The target is a PPPDE domain-containing protein from Saccharomycetales, or possibly one domain of it: MEESYPVKLYIYDISKGLAKQLSPQLLGLTIDGVWHTSVVYKDVEIYYGNGVQQSVPGKTHHGIPLEVVDMGETNVPPEVVKEFLNEISEHYTPEKYDLFDHNCNHMSQQLCEFLVGKSIPNHISSLPQTVLQTPFGQMLRPMIEQSLRPTVTAETLQPANLI

The starting binder is a nanobody (VHH) of 120 residues: QLQLVESGGGLVQAGGSLRLSCTASGFASLMGWFRQGPGKEREFVASIRRVNGNTYYADSVKGRFTISRDNAKNTLYLQMNSLKSEDTAVYYCAAKKFFTLSDRYKFDYWGKGTRVTVSS

Computed backbone of the complex, before any changes:
């Protein structure tokens, strides 16, 4: 029996517009946002923050998604997705979270590749390197991480479960 | 433990065709065929991803072999056409349960193999 399930990518600007406002002066180039992504599958929003989290879609502390991308459909059933999340959870622990090198978008990329064989949009995945290629981006990295840490480590507001 | 059982091997004349099957006991994101000829090392033949059905073939079998899978039955197939004596080998079904791009060529589960003999 081969059921298909839609897969959506929710995209949030966790800077709530401040990145676009401040980046020309701070970095010498315009950054359109600080991107958080989550994967919505079988009415569960899945993301990496304070570990691997599962939430009621659209009810996380990240606010209202700026964009919802249709990633296609998967025939991977929910029990297998749960098993996959359990297997990768050791790689995506709270203490391993790094806004530039190991963040929510890295896990969203891995999950989209697993479910639908597709990458998340490049402007999301490439942003950390764009910032770090500027002299001020490297200098400001610790302050950027510190300012965003409460958001990225927050507990899931409305937990959900795949099964 | 994911288990793989091959079938469909046998004796066939050069130029002939044969279809191999492999039934998996559960989910595998990547499945493939390897073969080991007499006195040779095991070599890759073909693989197919569960997602989108993307396929990869060894150069020696391109255009002659077709890999496919039926996800509802957890079954992998290899249609072998225009068989040559050098295709004589034990053919092994292989699987990887959780495939991502970072580890695309490591297979974790193996069948016991099915023998294919191509006579001239």
């Amino acid at each position: 029996m081969e059921e298909s399930y839609p897969v959506k990518l929710y995209i949030y600007d966790i800077s709530k517009g401040l990145a676009k406002q401040l980046s020309p002066q701070l970095l010498g180039l315009t950054i359109d946002g600080v991107w958080h992504t989550s994967v919505v599958y079988k009415d569960v929003e899945i993301y990496y923050g304070n570990g691997v989290q599962q939430s009621v879609p659209g009810k996380t502390h990240h606010g209202i998604p700026l964009e919802v991308v249709d990633m296609g459909e998967t025939n991977v059933p929910p029990e297998v997705v749960k098993e996959f999340l359990n297997e990768i959870s050791e790689h995506y622990t709270p203490e391993k979270y790094d806004l530039f090198d190991h963040n929510c978008n890295h896990m969203s990329q891995q999950l989209c590749e697993f479910l639908v064989g597709k990458s998340i949009p490049n402007h999301i995945s490439s942003l950390p390197q764009t910032v770090l290629q500027t002299p001020f981006g490297q200098m400001l990295r610790p302050m950027i991480e510190q300012s965003l840490r409460p958001t990225v480590t927050a507990e899931t507001l409305q937990p959900a479960n795949l099964i | 433990q994911l288990q793989l059982v091959e079938s469909g091997g046998g004796l066939v004349q050069a130029g002939g065709s044969l279809r191999l099957s492999c039934t998996a006991s559960g989910f595998a994101s990547l499945m493939g065929w390897f073969r080991q000829g007499p006195g040779k090392e095991r070599e890759f033949v073909a693989s197919i991803r569960r997602v989108n059905g993307n396929t990869y073939y060894a150069d020696s079998v391109k255009g002659r072999f077709t890999i496919s899978r039926d996800n509802a039955k957890n079954t992998l197939y290899l249609q072998m056409n225009s068989l040559k004596s050098e295709d004589t080998a034990v053919y092994y079904c292989a699987a990887k349960k959780f495939f991502t791009l970072s580890d695309r060529y490591k297979f974790d589960y193996w069948g016991k193999g099915t023998r294919v003999t191509v006579s001239s």

The site includes the target's helical residues Val80, Glu83, Phe84, Glu87 and Glu113 through Val116, with Glu2, Asn75, Val76, Pro77 and Gly117 in loops. It mixes hydrophobic surface with acidic side chains. Numbering is sequential along each chain and follows no antibody scheme.

Every structure and binding effect here is computed rather than measured. Each mutant is made from, and compared with, the working design, meaning the best so far.

Problem: Binder Phe27 goes to Met and Phe98 to Tyr. Sort this mutant into one of three bins: stronger binder, weaker binder, or no change.

Solution: Weaker binder, by prediction. Phe27 originally rests against target Val76, Val80 and Phe114, and Phe98 against target Glu83, Phe84, Glu87 and Phe114. The mutant cannot be placed reliably, and neither edit can be blamed separately.

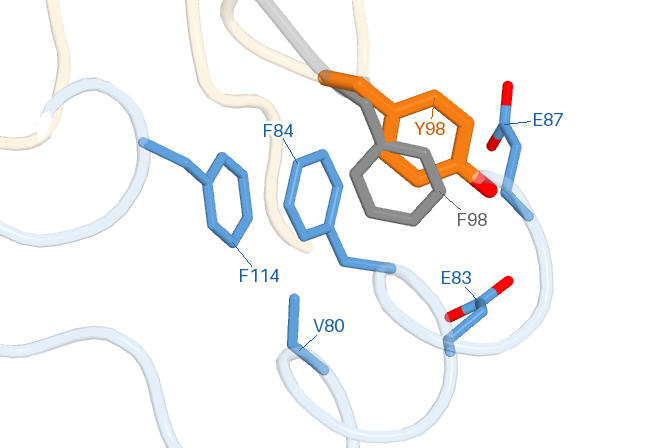
Phe98 to Tyr is overlaid on the earlier pose near target Glu83, Phe84, Glu87 and Phe114, with the old side chain gray, the new one orange and target residues blue. These views use one predicted model apiece and draw its polar contacts as dashes; only those that persist from model to model count as bonds in the text.

Problem: Predict the effect of binder Lys97 to Ile and Leu101 to Glu on complex formation.

Solution: Complex formation is predicted to be disfavoured. Ile cannot keep Lys97's salt bridge to target Glu83, and Glu brings a negative charge where Leu101 meets target Glu113. Either could hurt, but the mutant's position is uncertain.

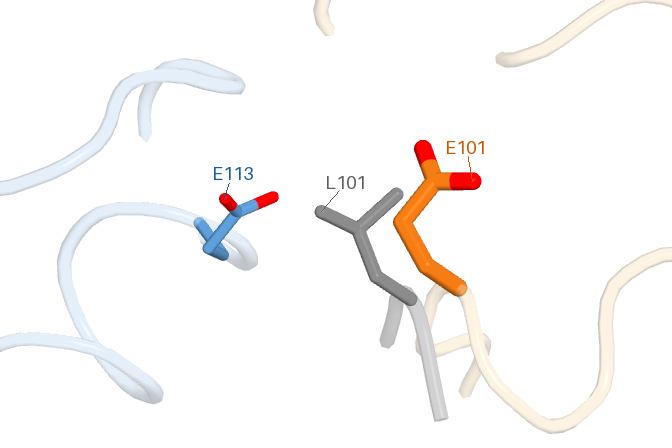
Leu101 to Glu is shown beside target Glu113.

Problem: Would binder Phe27 to Leu with Lys97 to His strengthen the grip on the target?

Solution: No, the predicted grip is much weaker. Leu removes the ring lying against target Val76, Val80 and Phe114, while His, shorter than Lys and usually neutral, is a poor salt-bridge partner for target Glu83. Both explanations are inferences, since no dependable bound structure emerges.

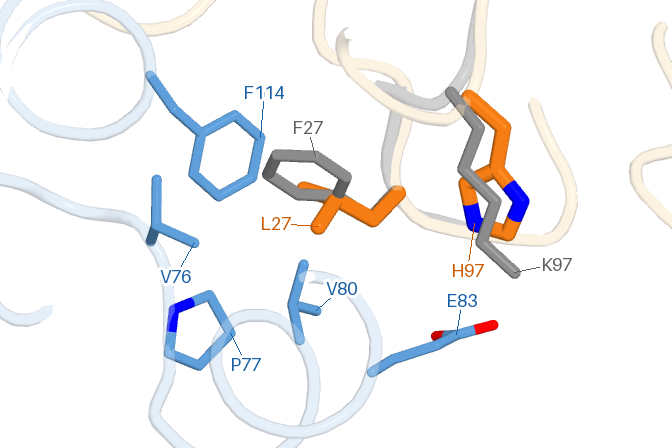
Phe27 to Leu and Lys97 to His are overlaid on the earlier pose near target Val76, Val80, Glu83 and Phe114.

Problem: Does binder Lys97 to Arg with Leu101 to Pro weaken the interaction?

Solution: No, the modelled interaction is essentially unaffected. Arg keeps the positive charge and the salt bridge to target Glu83. Pro only grazes target Glu113, and binder Thr100 loses contact with target Phe84, with no evident net cost. The starting sequence remains the working design.

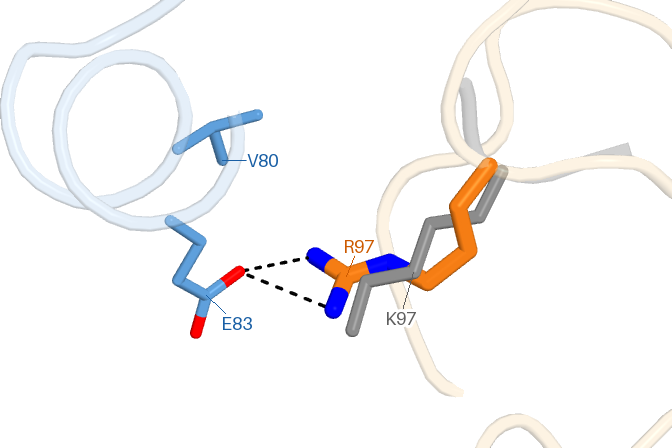
Lys97 to Arg is shown with target Val80 and Glu83.

Problem: How would you characterise the impact of binder Leu101 to Asn on the bound state?

Solution: The bound state is predicted to be stabilised. Like Leu, Asn lies against target Glu113, but it adds a backbone hydrogen bond to that residue, and binder Thr100 gains contact with target Phe114. A small polar side chain may let the loop settle better beside this acid. Asn101 enters the working design.

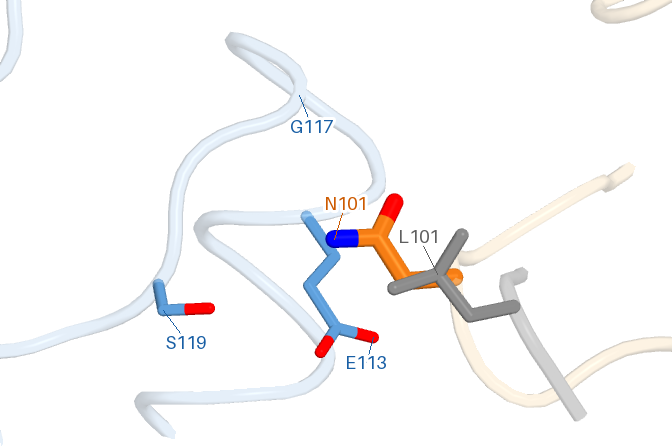
Leu101 to Asn is shown with target Glu113, Gly117 and Ser119.

Problem: Which bin fits binder Phe98 to Val: stronger binder, weaker binder, or no change?

Solution: A much weaker binder is predicted, with no reliable placement. Val is hydrophobic but probably too short to cover target Glu83, Phe84, Glu87 and Phe114 as the ring does. This single edit isolates the importance of Phe98.

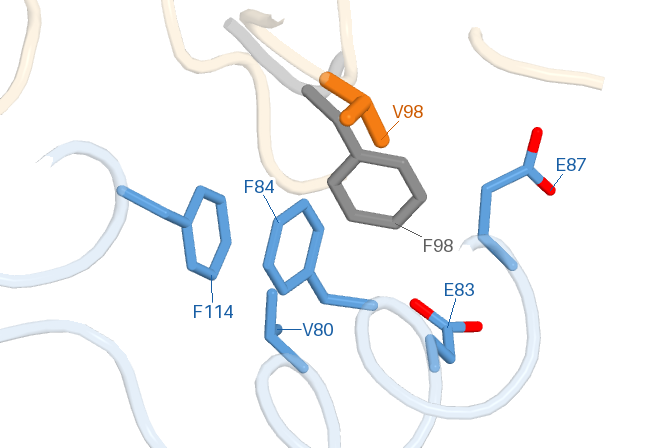
Phe98 to Val is overlaid on the earlier pose near target Glu83, Phe84, Glu87 and Phe114.

Problem: Predict how binder Phe27 to Met alone affects complex formation.

Solution: Complex formation is predicted to be strongly disfavoured. The mutant's contacts cannot be assigned, but a flexible Met chain seems a poor substitute for a flat, rigid ring against target Val76, Val80 and Phe114.

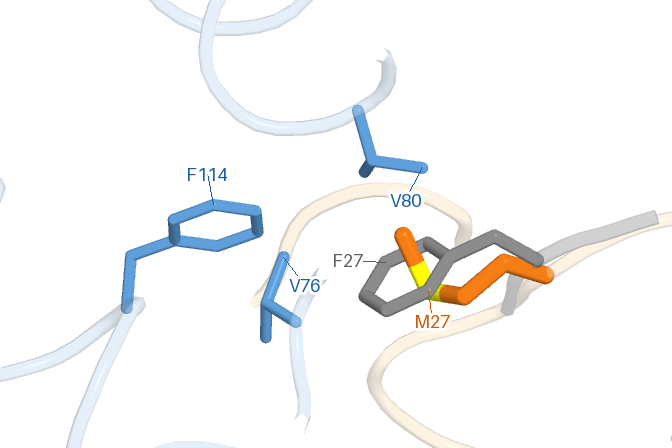
Phe27 to Met is shown with target Val76, Val80 and Phe114.

Problem: Would binder Asn52 to Gly with Asn101 to Ser strengthen the grip?

Solution: No, the computed grip weakens. Gly gives up a faint contact with target Gly117. Ser loses the backbone hydrogen bond to target Glu113, and binder Thr100 leaves target Phe114. Undoing the contacts that arrived with Asn101 is a plausible cause, though Gly may contribute.

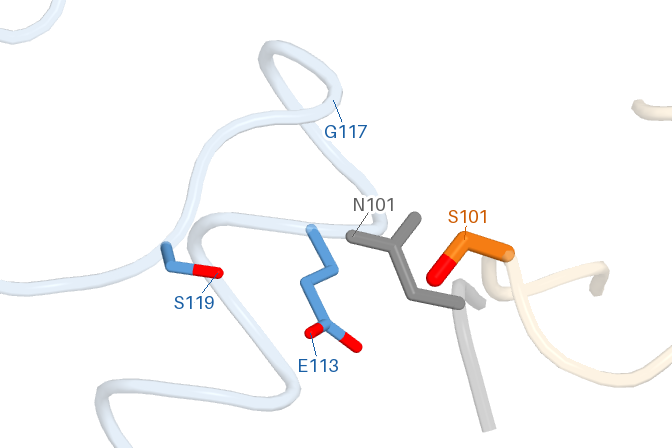
Asn101 to Ser is shown with target Glu113, Gly117 and Ser119.

Problem: Does binder Phe99 to Tyr with Asn101 to Arg weaken the interaction?

Solution: Yes, the predicted interaction weakens greatly. In the working design Phe99 only brushes target Phe114, while Asn101 hydrogen-bonds to target Glu113. Arg might seem a natural partner for that acid, yet the mutant has no trustworthy bound arrangement. Added bulk at either position could be responsible.

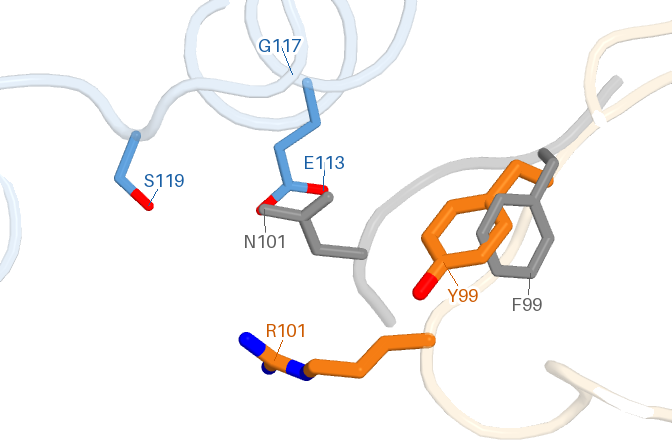
Phe99 to Tyr and Asn101 to Arg are overlaid on the earlier pose near target Glu113, Gly117 and Ser119.

Problem: How would you characterise the impact of binder Arg49 to His and Asn52 to Arg on the bound state?

Solution: The modelled bound state is destabilised. His may be too short to keep Arg49's hydrogen bond to the backbone of target Glu113, and Arg may fit poorly where Asn52 skims target Gly117. The mutant's geometry is too uncertain to tell.

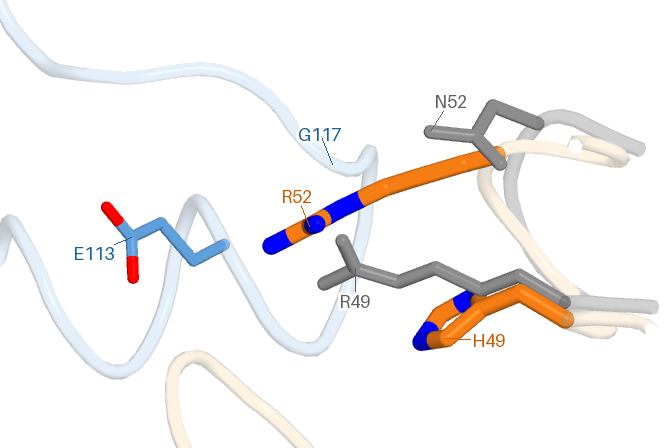
Arg49 to His and Asn52 to Arg are shown with target Glu113 and Gly117.

Problem: Sort binder Val51 to Trp into a bin: stronger binder, weaker binder, or no change.

Solution: Much weaker binder, as computed. Val51 nestles against target Leu115 and Val116, whereas the mutant finds no convincing fit. The large indole ring probably needs more room than this spot offers.

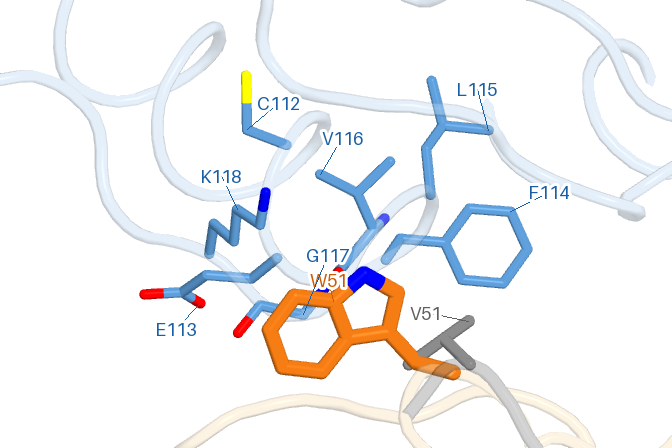
Val51 to Trp is overlaid on the earlier pose beside target Cys112 through Lys118.

Problem: Predict the effect of binder Val51 to Asn and Asn101 to Ser on complex formation.

Solution: Complex formation is expected to be disfavoured. Asn51 hydrogen-bonds to the backbone of target Glu113 and Phe114, and its packing shifts from target Leu115 and Val116 to Val116 and Gly117. However, binder Arg49 and position 101 lose their hydrogen bonds to target Glu113, and binder Thr100 loses target Phe114. The new bonds apparently do not repay these losses, which cannot be pinned on one edit.

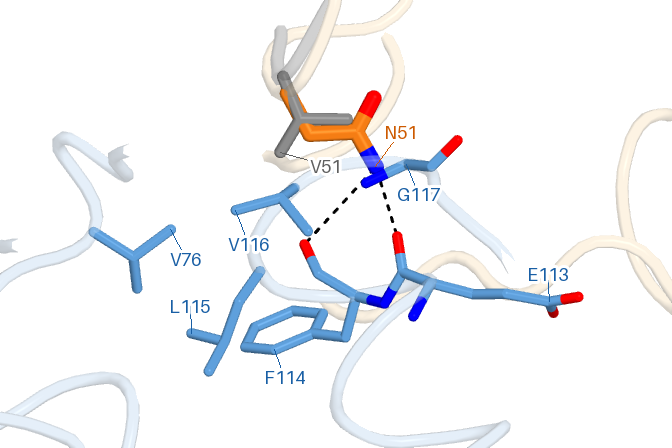
Val51 to Asn is shown with target Val76 and Glu113 through Gly117.

Problem: Would binder Arg50 to Tyr with Asn54 to Gln strengthen the grip?

Solution: Yes, predicted binding strengthens. Tyr gives up Arg50's salt bridge to target Glu2, keeps the hydrogen bond to the backbone of target Asn75, and adds packing against target Asn75 and Val76. Position 54 has no lasting target contact before or after. The new packing offers an explanation, although the edits are not tested apart. Both join the working design.

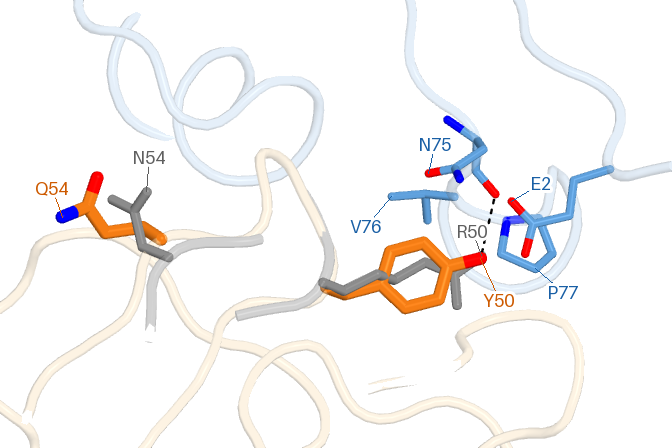
Arg50 to Tyr and Asn54 to Gln are shown with target Glu2, Asn75, Val76 and Pro77.

Problem: Does binder Lys97 to Tyr weaken the interaction?

Solution: Yes, the computed interaction is far weaker. Tyr touches target Val80 and hydrogen-bonds to target Glu83, and binder Arg49 gains a salt bridge to target Glu113. Yet the salt bridge to Glu83 disappears. Together with the tolerated Arg97 mutant, this suggests that positive charge matters here.

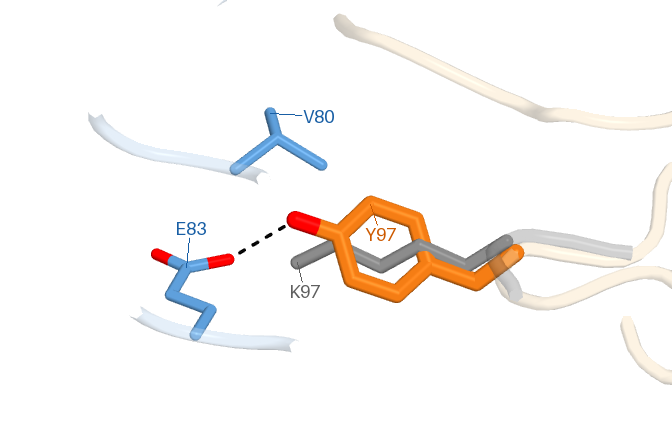
Lys97 to Tyr is shown with target Val80 and Glu83.

Problem: How would you describe the impact of binder Phe98 to Leu on the bound state?

Solution: The bound state is predicted to be strongly destabilised, and its geometry is unresolved. Leu is larger than Val but likewise lacks a ring, suggesting that the patch around target Phe84 and Phe114 prefers Phe's broad, flat face.

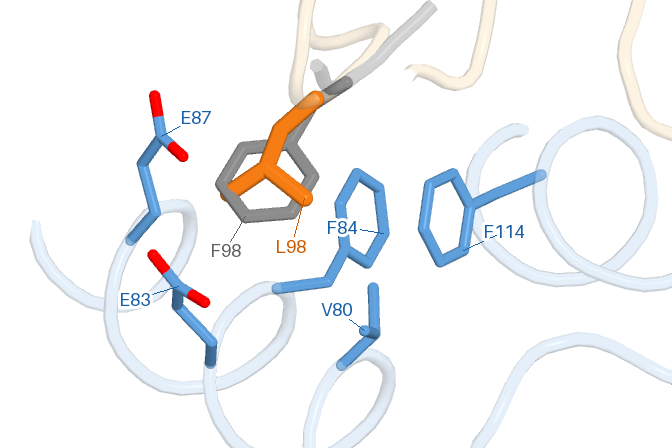
Phe98 to Leu is overlaid on the earlier pose near target Glu83, Phe84, Glu87 and Phe114.

Problem: Where does binder Tyr50 to Ser with Thr100 to His belong: stronger binder, weaker binder, or no change?

Solution: Weaker binder, by prediction. Ser has a backbone hydrogen bond to target Asn75 but lacks Tyr's packing on Asn75 and Val76. His stays against target Phe84 and hydrogen-bonds to target Gln110, while both it and binder Phe27 lose target Phe114. The lost packing seems to outweigh the polar gains, including a salt bridge from binder Arg49 to target Glu113.

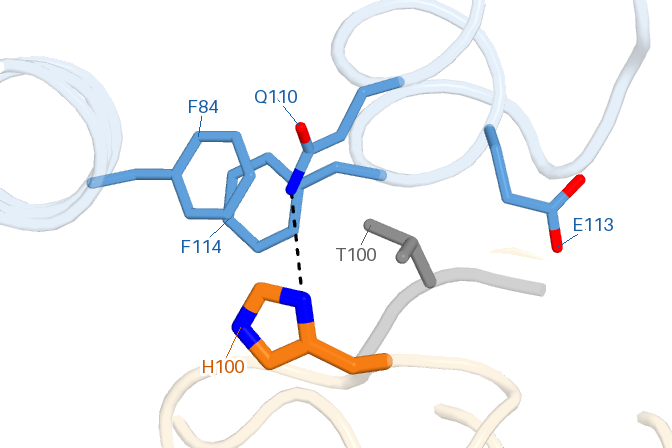
Thr100 to His is shown with target Phe84, Gln110, Glu113 and Phe114.

Problem: Predict the effect of binder Ser29 to Asp and Lys106 to Asp on complex formation.

Solution: Complex formation is predicted to be favoured. Before and after, position 29 only grazes target Phe114 and position 106 makes no persistent contact. Binder Arg49 gains a salt bridge to target Glu113, but that also occurs in poorer mutants, so the contacts do not explain the gain. Both edits are kept.

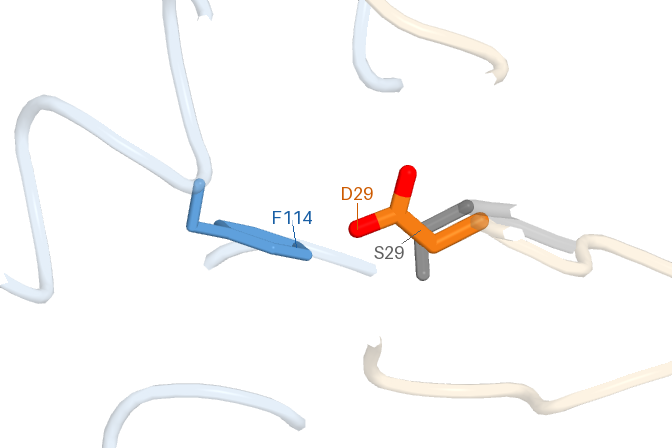
Ser29 to Asp is shown beside target Phe114.

The best design overall is this last working design: QLQLVESGGGLVQAGGSLRLSCTASGFADLMGWFRQGPGKEREFVASIRYVNGQTYYADSVKGRFTISRDNAKNTLYLQMNSLKSEDTAVYYCAAKKFFTNSDRYDFDYWGKGTRVTVSS

It carries Ser29 to Asp, Arg50 to Tyr, Asn54 to Gln, Leu101 to Asn and Lys106 to Asp. Its predicted binding is far better than the starting design's, with moderate confidence in the modelled interface.

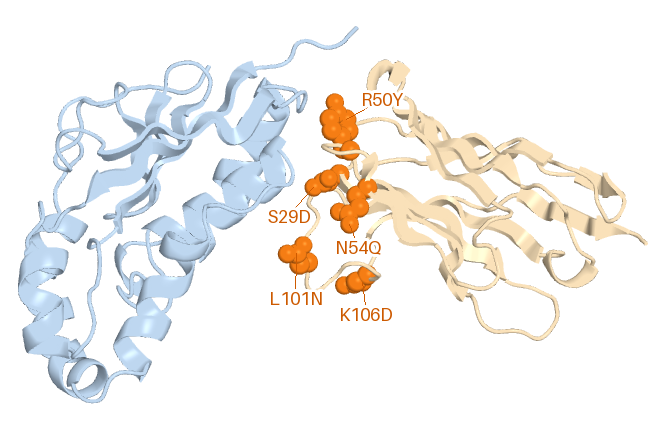
The whole final complex shows the target in pale blue, the binder in pale orange and the side chains changed from the start as orange spheres.

For this target, the predictions favour two Phe rings on the binder: Phe27 against target Val76, Pro77, Val80 and Phe114, and Phe98 against target Glu83, Phe84, Glu87 and Phe114. They also favour positive side chains facing the acids, with Lys97 (or probably Arg) at target Glu83 and Arg49 at target Glu113. A compact, hydrophobic Val51 suits target Leu115 and Val116, while Tyr50 covers target Asn75 and Val76. Binder Ala72 adds a backbone hydrogen bond to target Glu2.

Asn is the best residue tried at binder position 101, although its contact is not prominent in the final model. Asp29 and Asp106 are supported only as a pair, as are Tyr50 and Gln54. The predictions argue against replacing Phe27 or Phe98 with a nonaromatic side chain, removing the charge at 97, putting a bulky residue at 51, or trading established contacts for new hydrogen bonds.